Researcher: How does a small helical protein grip a surface where aromatic and aliphatic side chains lie among charges and backbone groups that need water or a partner? The target is a Nudix hydrolase domain-containing protein from Bacillales.

Its sequence is: MINTNYARSRDSAGFVLFDDQDRVLLVHQTYGEKKWHIPGGIQEDTESAWDTALRECKEEINIDIDPAKIILSGMYFLPHRNAYVFIFKALEWHGTPIPDGIEIDEVRFFDVNELPTPIENFVVERIRDAKEMISPSVFFKNHHLNDFKIIK

The starting minibinder is: DDDDDEAEELIVELLEKMIELQLDLYEAEKGKKGKMSAAERRKIYERAKKLLEELKKAVEKMAKNPKSKKNYRGYQSIIDVLDPYLKIFEEQLK

Predicted structure:
């Protein structure tokens, strides 16, 4: 990888689903540190971040969301990857989430004040940003390497 | 670098307004608050469309300045996300 100029990693997108009790949907990864995470993934060459979020929603939890029912809730720049992460909030959705069974083995809703572990600090922040949607500063947050600390 | 800060401040301001209007358009579509007339929804849409065009122009001017590369790609990516969103709402207002 190109060092100090950071080879341009692809951008990524994720999405946040809340249920009727204002609980957030998280996925449990089967790899790495086996973390709880917002569903999402890497943007492919032919799609926007919007398309990425919708595609990953279908792939990871088998939910189809009407594109008119999501909004952009935050953008985060990762200086160490020279890449952006876009988080969308689903304002309406239907169906029963089902994990893909390969990279994701569990899908569950959590009270935002009782999030599971292990989970990275930036995931907790992105959930709060999507819930509150208070400030455009959410739009240009930098998530440095220290923000990737795993809460256990 | 000061010029980058001023251009970025304008872009951020336009994005702030755009996000607020995005939420207003969504609430208008849902009818969640009731009583928002078709005329009010169209007015919000037209304002959002104008802000997006202002944002596009600001980002294009930033891109033409060799010193202004800091966040250009991110801002262009945001435009690429917002443009389809507004087109969806435009179709729903017809």
């Amino acid at each position: 990888m190109i060092n100090t100029n950071y080879a341009r990693s692809r951008d990524s997108a994720g999405f946040v689903l809340f249920d009727d009790q204002d609980r957030v949907l998280l996925v449990h990864q089967t790899y790495g540190e086996k973390k709880w995470h917002i569903p999402g993934g890497i943007q492919e060459d032919t799609e926007s971040a919007w398309d990425t979020a919708l595609r990953e929603c279908k792939e990871e939890i088998n939910i189809d969301i009407d594109p008119a029912k999501i909004i952009l809730s935050g953008m985060y720049f990762l200086p160490h990857r020279n890449a952006y992460v876009f988080i969308f909030k689903a304002l309406e959705w239907h169906g029963t989430p089902i994990p893909d069974g390969i990279e994701i083995d569990e899908v569950r809703f959590f009270d935002v004040n009782e999030l599971p572990t292990p989970i990275e600090n930036f995931v907790v922040e992105r959930i709060r940003d999507a819930k509150e949607m208070i400030s455009p500063s959410v739009f240009f947050k930098n998530h440095h390497l220290n923000d990737f600390k795993i809460i256990k | 670098d000061d010029d980058d800060d001023e251009a970025e401040e304008l872009i951020v301001e336009l994005l702030e307004k755009m996000i607020e209007l995005q939420l207003d358009l969504y609430e208008a579509e849902k009818g969640k608050k009731g009583k928002m007339s078709a005329a009010e929804r169209r007015k919000i849409y037209e304002r959002a469309k104008k802000l997006l065009e202002e944002l596009k122009k600001a980002v294009e001017k930033m891109a033409k300045n060799p010193k202004s590369k800091k966040n250009y790609r991110g801002y262009q990516s945001i435009i690429d996300v917002l443009d389809p969103y507004l087109k969806i709402f435009e179709e729903q207002l017809k």

Modeller: The binder lays its first helix along target Ile71, Phe139 and Phe140, and its third across Trp50, Met75 and Phe86. Every structure and binding effect here is a computed guess, presumably reasonable, and none is measured. Substitutions are always in the binder, and each mutant is compared with the template, the best design so far.

Researcher: Binder Glu16 rests on target Pro136, and Gln22 on target Ile71. Could E16R+Q22D weaken the interaction?

Modeller: Yes, it likely weakens it greatly. No reliable bound arrangement emerges. Aspartate puts a short, charged side chain beside a hydrocarbon, which may be costly, but the charge reversal at 16 comes with it.

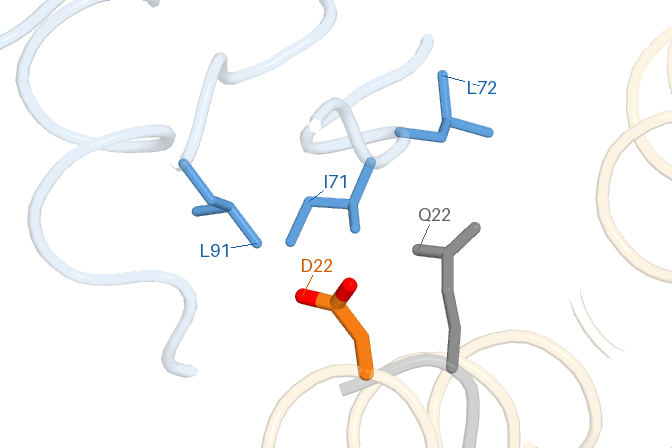
Q22D laid onto the earlier pose near target Ile71, Leu72 and Leu91, with the old side chain gray, the new one orange and target residues blue. Throughout, dashed lines are the polar contacts of just the one model drawn; only those that persist from model to model count as bonds in the text.

Researcher: Binder Leu15 lies against target Phe139 and Phe140. Does L15P make the binder less effective?

Modeller: Yes, less effective in the prediction, and its placement becomes uncertain. Proline lacks the amide hydrogen that a helix needs, so it probably distorts the first helix while also removing leucine's nonpolar contact.

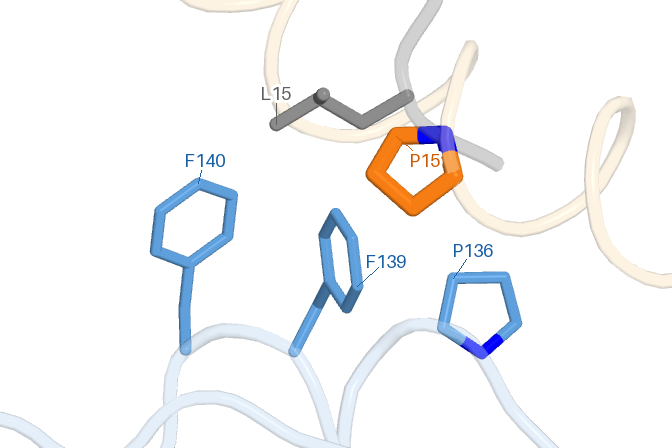
L15P laid onto the earlier pose, with target Pro136, Phe139 and Phe140.

Researcher: Binder Arg73 forms a salt bridge with target Asp11, hydrogen-bonds to the Asn82 backbone, and touches Tyr84 and the like-charged Arg8. Binder Phe89 has no lasting target contact. Should R73Q+F89L bind worse than the template?

Modeller: Yes, it should bind far worse, and no convincing complex forms. Glutamine cannot replace the salt bridge, a plausible cause, though losing Phe89 could also disturb the binder's own packing.

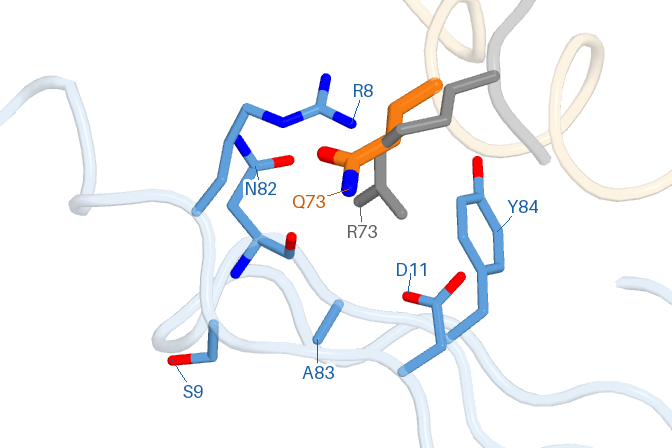
R73Q laid onto the earlier pose, with target Arg8, Asp11, Asn82 and Tyr84.

Researcher: Binder Gln22 meets target Ile71, and Ile78 meets target Met75. Does Q22E+I78V weaken binding?

Modeller: Yes, sharply, according to the model, which finds no dependable pose. An acid at 22 may again be unwelcome beside Ile71, or valine may be too short to fill its place. The template remains the starting design.

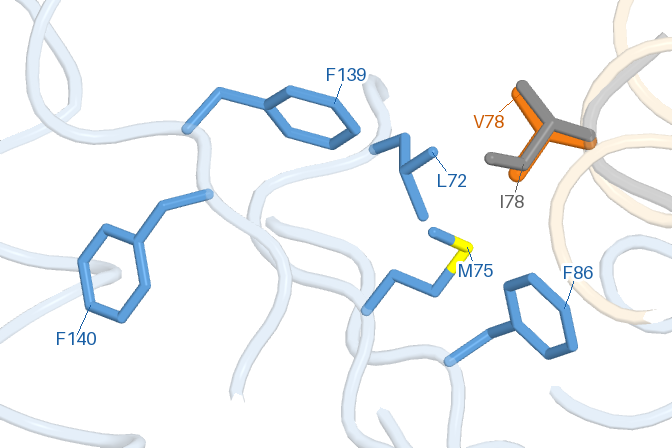
I78V with target Leu72, Met75 and Phe86.

Researcher: Binder Val12 sits on target Phe140. Which way does affinity move with V12Q?

Modeller: Upward, in the prediction, so V12Q enters the template. Gln12 only grazes target Pro136, Ser137 and Phe140, and those contacts hardly explain the gain. Glutamine favors helices more than valine does and may better suit a partly exposed edge.

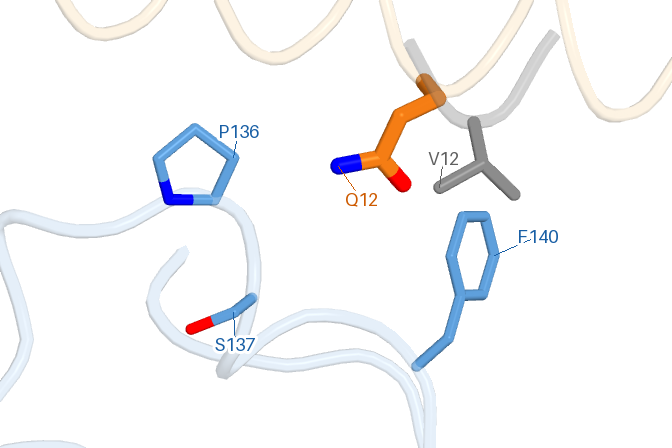
V12Q with target Pro136, Ser137 and Phe140.

Researcher: I need a binder at least as good as this template. Binder Ile19 leans on target Phe139. Does I19Q clear that bar?

Modeller: No, it is predicted to fall short. The binder takes a different pose, with Gln19 against target Phe140. A polar amide is probably a poor replacement for hydrocarbon in the original arrangement.

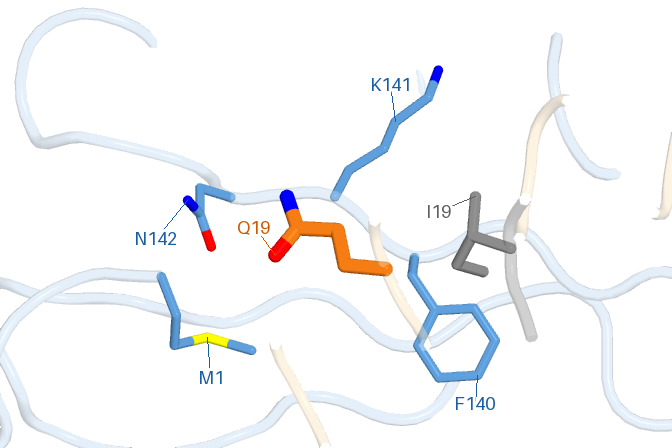
I19Q with the old binder laid onto the new pose, near target Phe140, Lys141 and Asn142.

Researcher: Binder Ile78 now touches target Met75, Tyr84 and Phe86, while Pro84 just brushes target Trp50. Could I78L+P84N weaken the interaction?

Modeller: Unlikely; it should strengthen it greatly, and both substitutions join the template. Leu78 stays on Met75, and binder Asn84 lies against Trp50 and hydrogen-bonds to target Ser48. As the pose shifts, binder Tyr85 trades target Ile71 for Ile70, and Val81 leaves target Ala49. Removing proline may relax the third helix while adding a polar contact, but neither substitution can take sole credit.

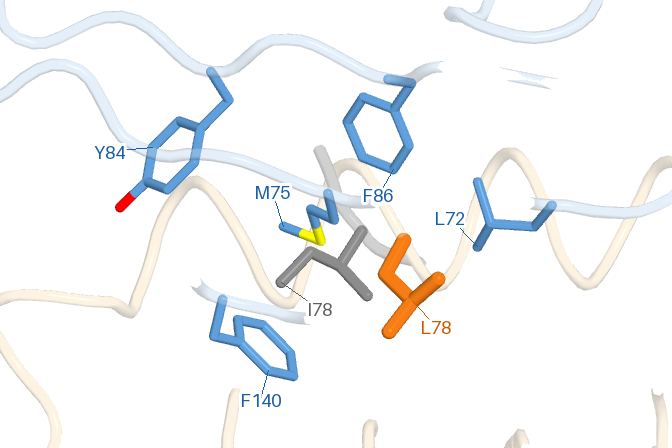
I78L with target Met75, Tyr84 and Phe86.

Researcher: Here binder Ile19 nestles among target Ile71, Met133 and Phe139, and Asp80 only skims target Ser48. Does I19Q+D80E make the binder less effective?

Modeller: Yes, it is expected to be much less effective, with no trustworthy placement. Putting an amide in that nonpolar cluster is the likelier cause, although the longer acid at 80 may contribute.

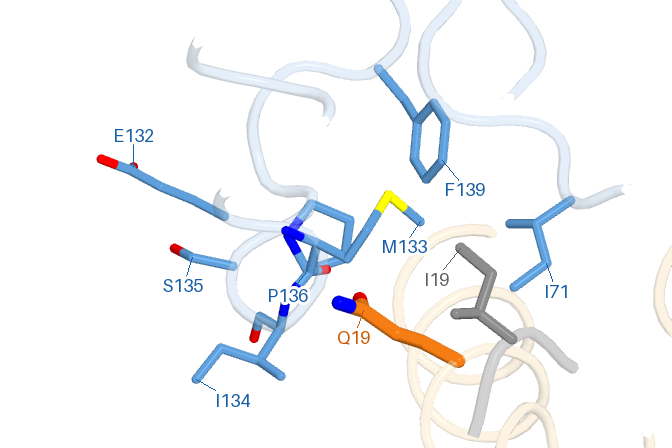
I19Q laid onto the earlier pose, with target Ile71, Met133 and Phe139.

Researcher: Binder Lys70, in a loop, has no regular target partner, and Gln92 lightly touches target Ala68. Should K70Q+Q92S bind worse than the template?

Modeller: Yes, far worse by prediction. Gln70 reaches target Phe77 and Ser92 has no stable contact. In the shifted pose binder Leu23 gains target Leu91, but Tyr85 loses its packing and backbone hydrogen bond at target Ile70. That loss may matter, though the old contacts do not explain why the binder moves.

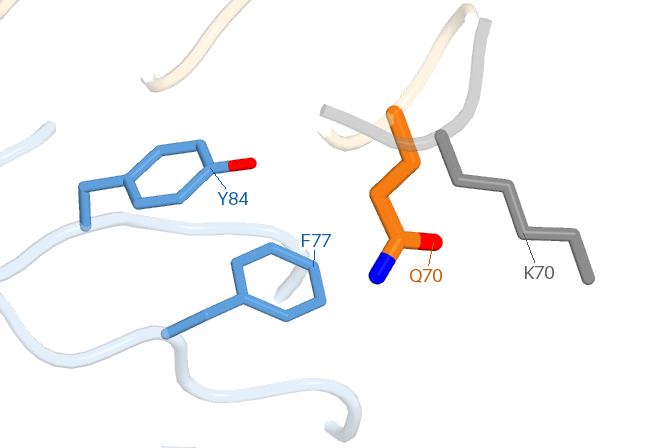
K70Q with target Phe77 and Tyr84.

Researcher: Binder Tyr85 presses on target Trp50 and Ile70 and hydrogen-bonds to the backbones of Ile70 and Leu72. Binder Asp3 has no steady contact. Does D3E+Y85L weaken binding?

Modeller: Yes, the modelled loss is large. The pose shifts, Glu3 stays uninvolved, and Leu85 keeps only Trp50. Leucine is nonpolar but lacks tyrosine's reach and hydroxyl, so the missing backbone bonds are the natural suspect.

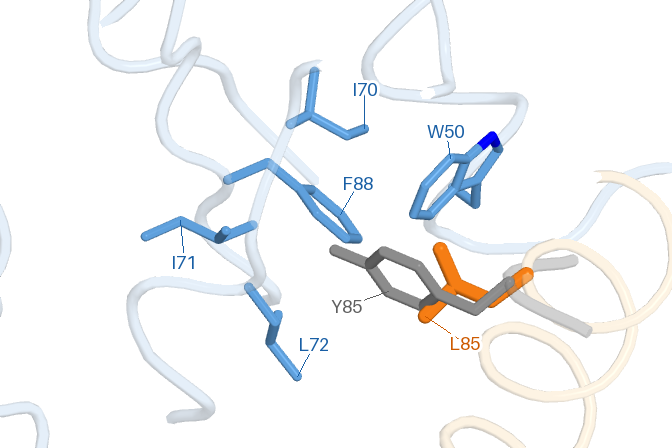
Y85L with target Trp50, Ile70 and Leu72.

Researcher: Binder Leu78 contacts target Met75, while Lys70 has no fixed partner. Which way does affinity move with K70E+L78M?

Modeller: Steeply downward, as predicted, and the complex is no longer well defined. Flexible methionine may fit less snugly. Both mutants that remove Lys70 fare badly, so its charge may also matter, but neither isolates it.

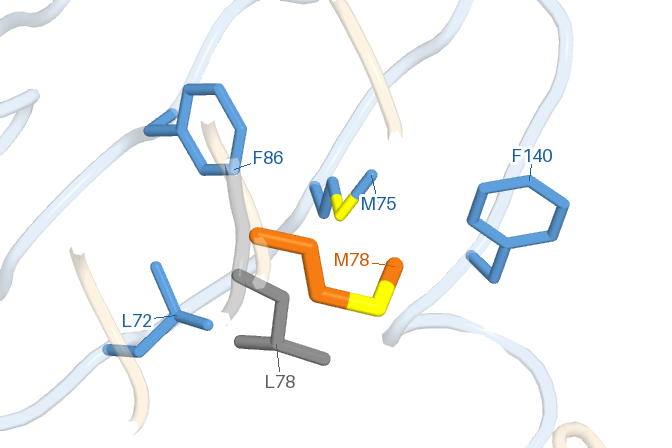
L78M with target Leu72, Met75, Phe86 and Phe140.

Researcher: With binder Ile19 among target Ile71, Met133 and Phe139, does I19Q alone match the current template?

Modeller: No, its computed binding falls short. Gln19 hydrogen-bonds to the target Leu72 backbone but gives up the nonpolar packing. This mutant isolates the trade, and the new bond apparently does not repay the loss.

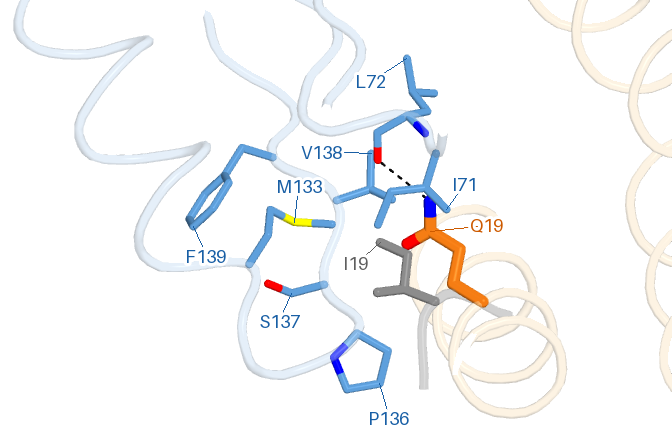
I19Q with target Ile71, Leu72, Met133 and Phe139.

Researcher: Binder Tyr85 spans target Trp50 and the Ile70 and Leu72 backbones, and Ile88 covers target Trp50, Pro67 and Ala68. Could Y85R+I88A weaken the interaction?

Modeller: Yes, it likely weakens it severely, leaving no credible pose. Arginine brings charge where a ring lay, and alanine removes most of the neighboring bulk. Together they probably strip the cover from Trp50.

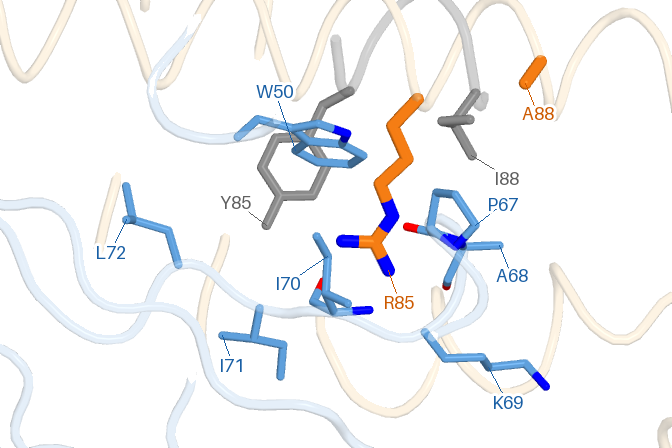
Y85R+I88A laid onto the earlier pose, with target Trp50, Pro67, Ala68, Ile70 and Leu72.

Researcher: Binder Lys57, in the second helix, makes no sustained target contact. Does K57A make the binder less effective?

Modeller: No, it should be about equally effective, and the template is unchanged. Ala57 is also off the interface, which probably explains the tolerance. Binder Ile11 picks up target Phe139 and Asn71 picks up target Phe140, without evident benefit.

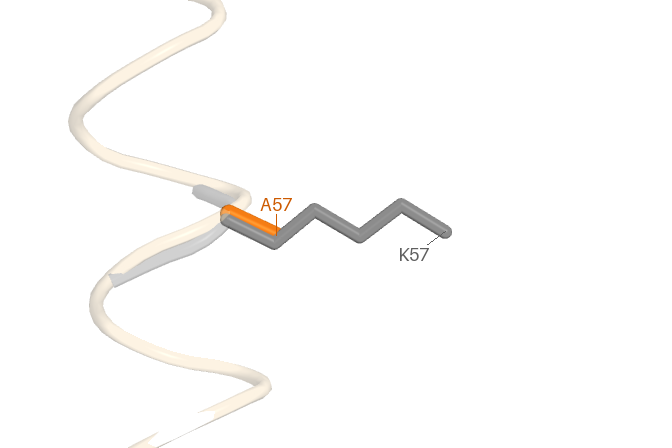
K57A, with no target residue near enough to be drawn.

Researcher: Binder Leu15 rests on target Phe139, and Tyr85 on target Trp50 and Ile70, with its backbone bonds. Should L15Y+Y85A bind worse than the template?

Modeller: Yes, it should bind much worse. In a shifted pose Tyr15 hydrogen-bonds to the backbones of target Met75, Phe77 and Lys141 and packs there and on Tyr84 and Phe140. Ala85 loses hold, binder Gln22 loses a bond to the target Ile70 backbone, and Tyr26 leaves target Lys69. The new contacts apparently cannot make up for the old ones.

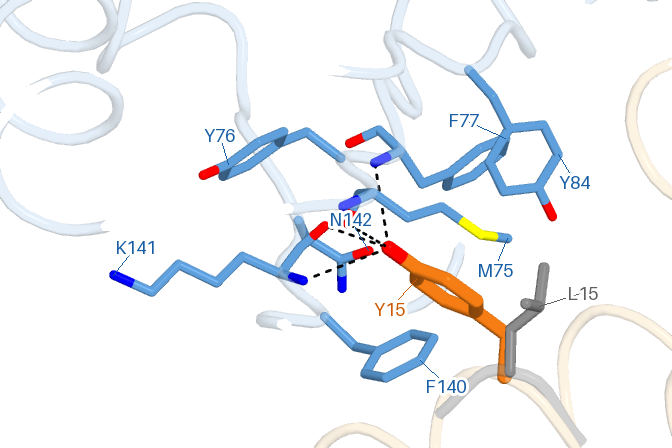
L15Y with the old binder laid onto the new pose, near target Met75, Phe77, Phe140 and Lys141.

Researcher: Binder Ile19 sits among target Ile71, Met133 and Phe139, and Tyr75 against target Phe140. Does I19F+Y75W weaken binding?

Modeller: Yes, heavily, in the model. Phe19 contacts Met133 and Pro136, and Trp75 contacts Phe139. The pose shifts: binder Leu15 exchanges Phe139 for target Val138, Tyr85 gains Ile71, Gln22 loses its backbone bond, and Tyr26 leaves target Lys69. The larger rings may crowd the site, though either could be responsible.

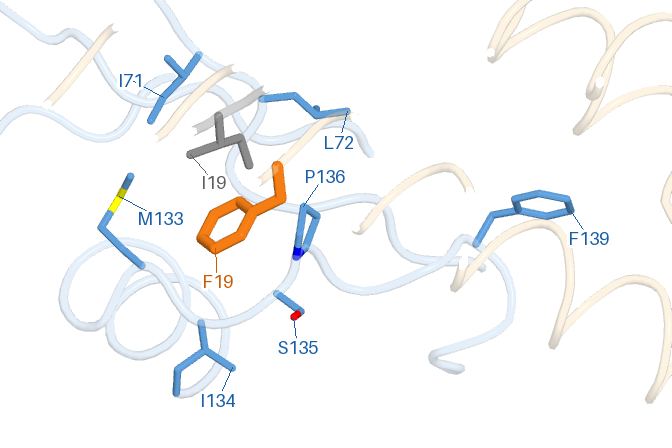
I19F with target Ile71, Met133, Pro136 and Phe139.

Researcher: Binder Gln12 now hydrogen-bonds to the target Pro136 backbone and touches Phe139, while Glu16 touches Pro136. Which way does affinity move with Q12R+E16M?

Modeller: Predicted affinity moves upward, and both enter the template. Arg12 lies along Pro136 and Phe139 and hydrogen-bonds to the Phe139 backbone. Met16 spreads over target Ser135, Pro136 and Phe139. Long side chains plausibly cover this edge better, and methionine does so without a charge, but their shares cannot be separated.

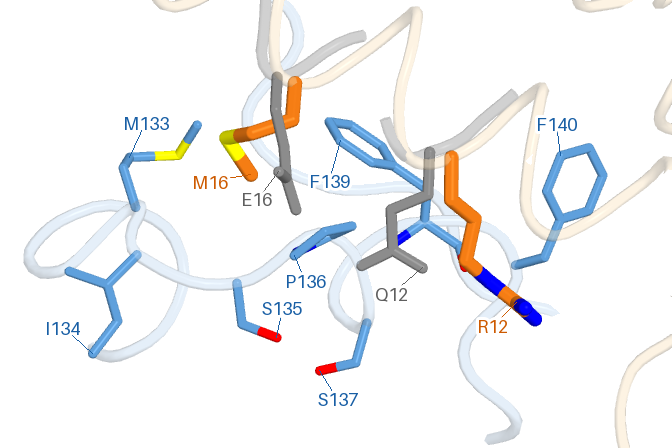
Q12R+E16M with target Ser135, Pro136 and Phe139.

Researcher: Binder Ile19 now contacts target Ile71, Leu72, Met133 and Phe139, while Glu27 has no consistent partner. Is I19Q+E27L at least as good as the template?

Modeller: No, it is expected to fall far short. Gln19 again swaps packing for a bond to the Leu72 backbone, and Leu27 finds no partner. Binder Ile11 gains target Phe140, but Arg12 loses its backbone bond and Met16 loses Ser135 and Phe139. Ile19 may help seat its neighbors, although E27L could add to the damage.

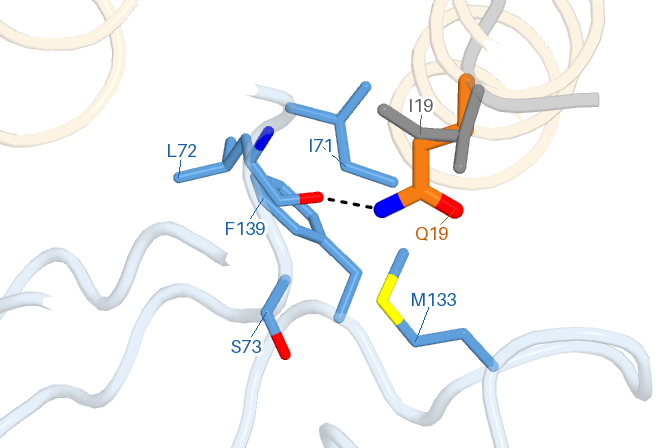
I19Q with target Ile71, Leu72, Met133 and Phe139.

Researcher: Which design comes out best overall?

Modeller: The one carrying V12R+E16M+I78L+P84N, which is predicted to bind far better than the start, with a confidently modelled interface.

Its sequence is: DDDDDEAEELIRELLMKMIELQLDLYEAEKGKKGKMSAAERRKIYERAKKLLEELKKAVEKMAKNPKSKKNYRGYQSLIDVLDNYLKIFEEQLK

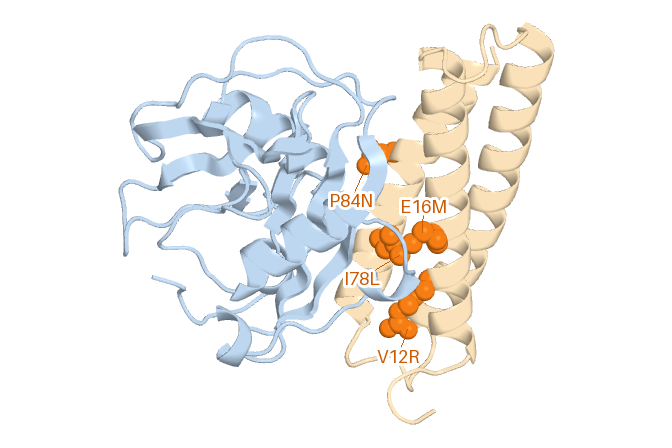
The whole final complex, target pale blue and binder pale orange, with side chains that differ from the start as orange spheres.

Researcher: What does this target want from a binder?

Modeller: On the binder's first helix, the predictions favor aliphatic Leu15 and Ile19 against target Phe139, with Ile19 also reaching Ile71 and Met133. Long side chains, Arg12 and Met16 together, suit the edge around target Pro136. Neutral Gln22 bonds to the target Ile70 backbone, and Tyr26 packs on target Leu91.

On the third helix, they favor Tyr85, whose ring packs while its hydroxyl can bond to target backbone, with nonpolar Val81 and Ile88 around target Trp50. Leu78 and Asn84 are favored as a pair, with Leu78 finally resting on target Phe140. Positively charged Arg73 pairs with target Asp11.

They disfavor proline at 15 and glutamine at 19, each shown alone. Combined substitutions also caution against acids at 22, larger rings at 19 and 75, and replacing Lys70, Arg73 or Tyr85. A new hydrogen bond is not expected to help if it costs well-fitted nonpolar packing.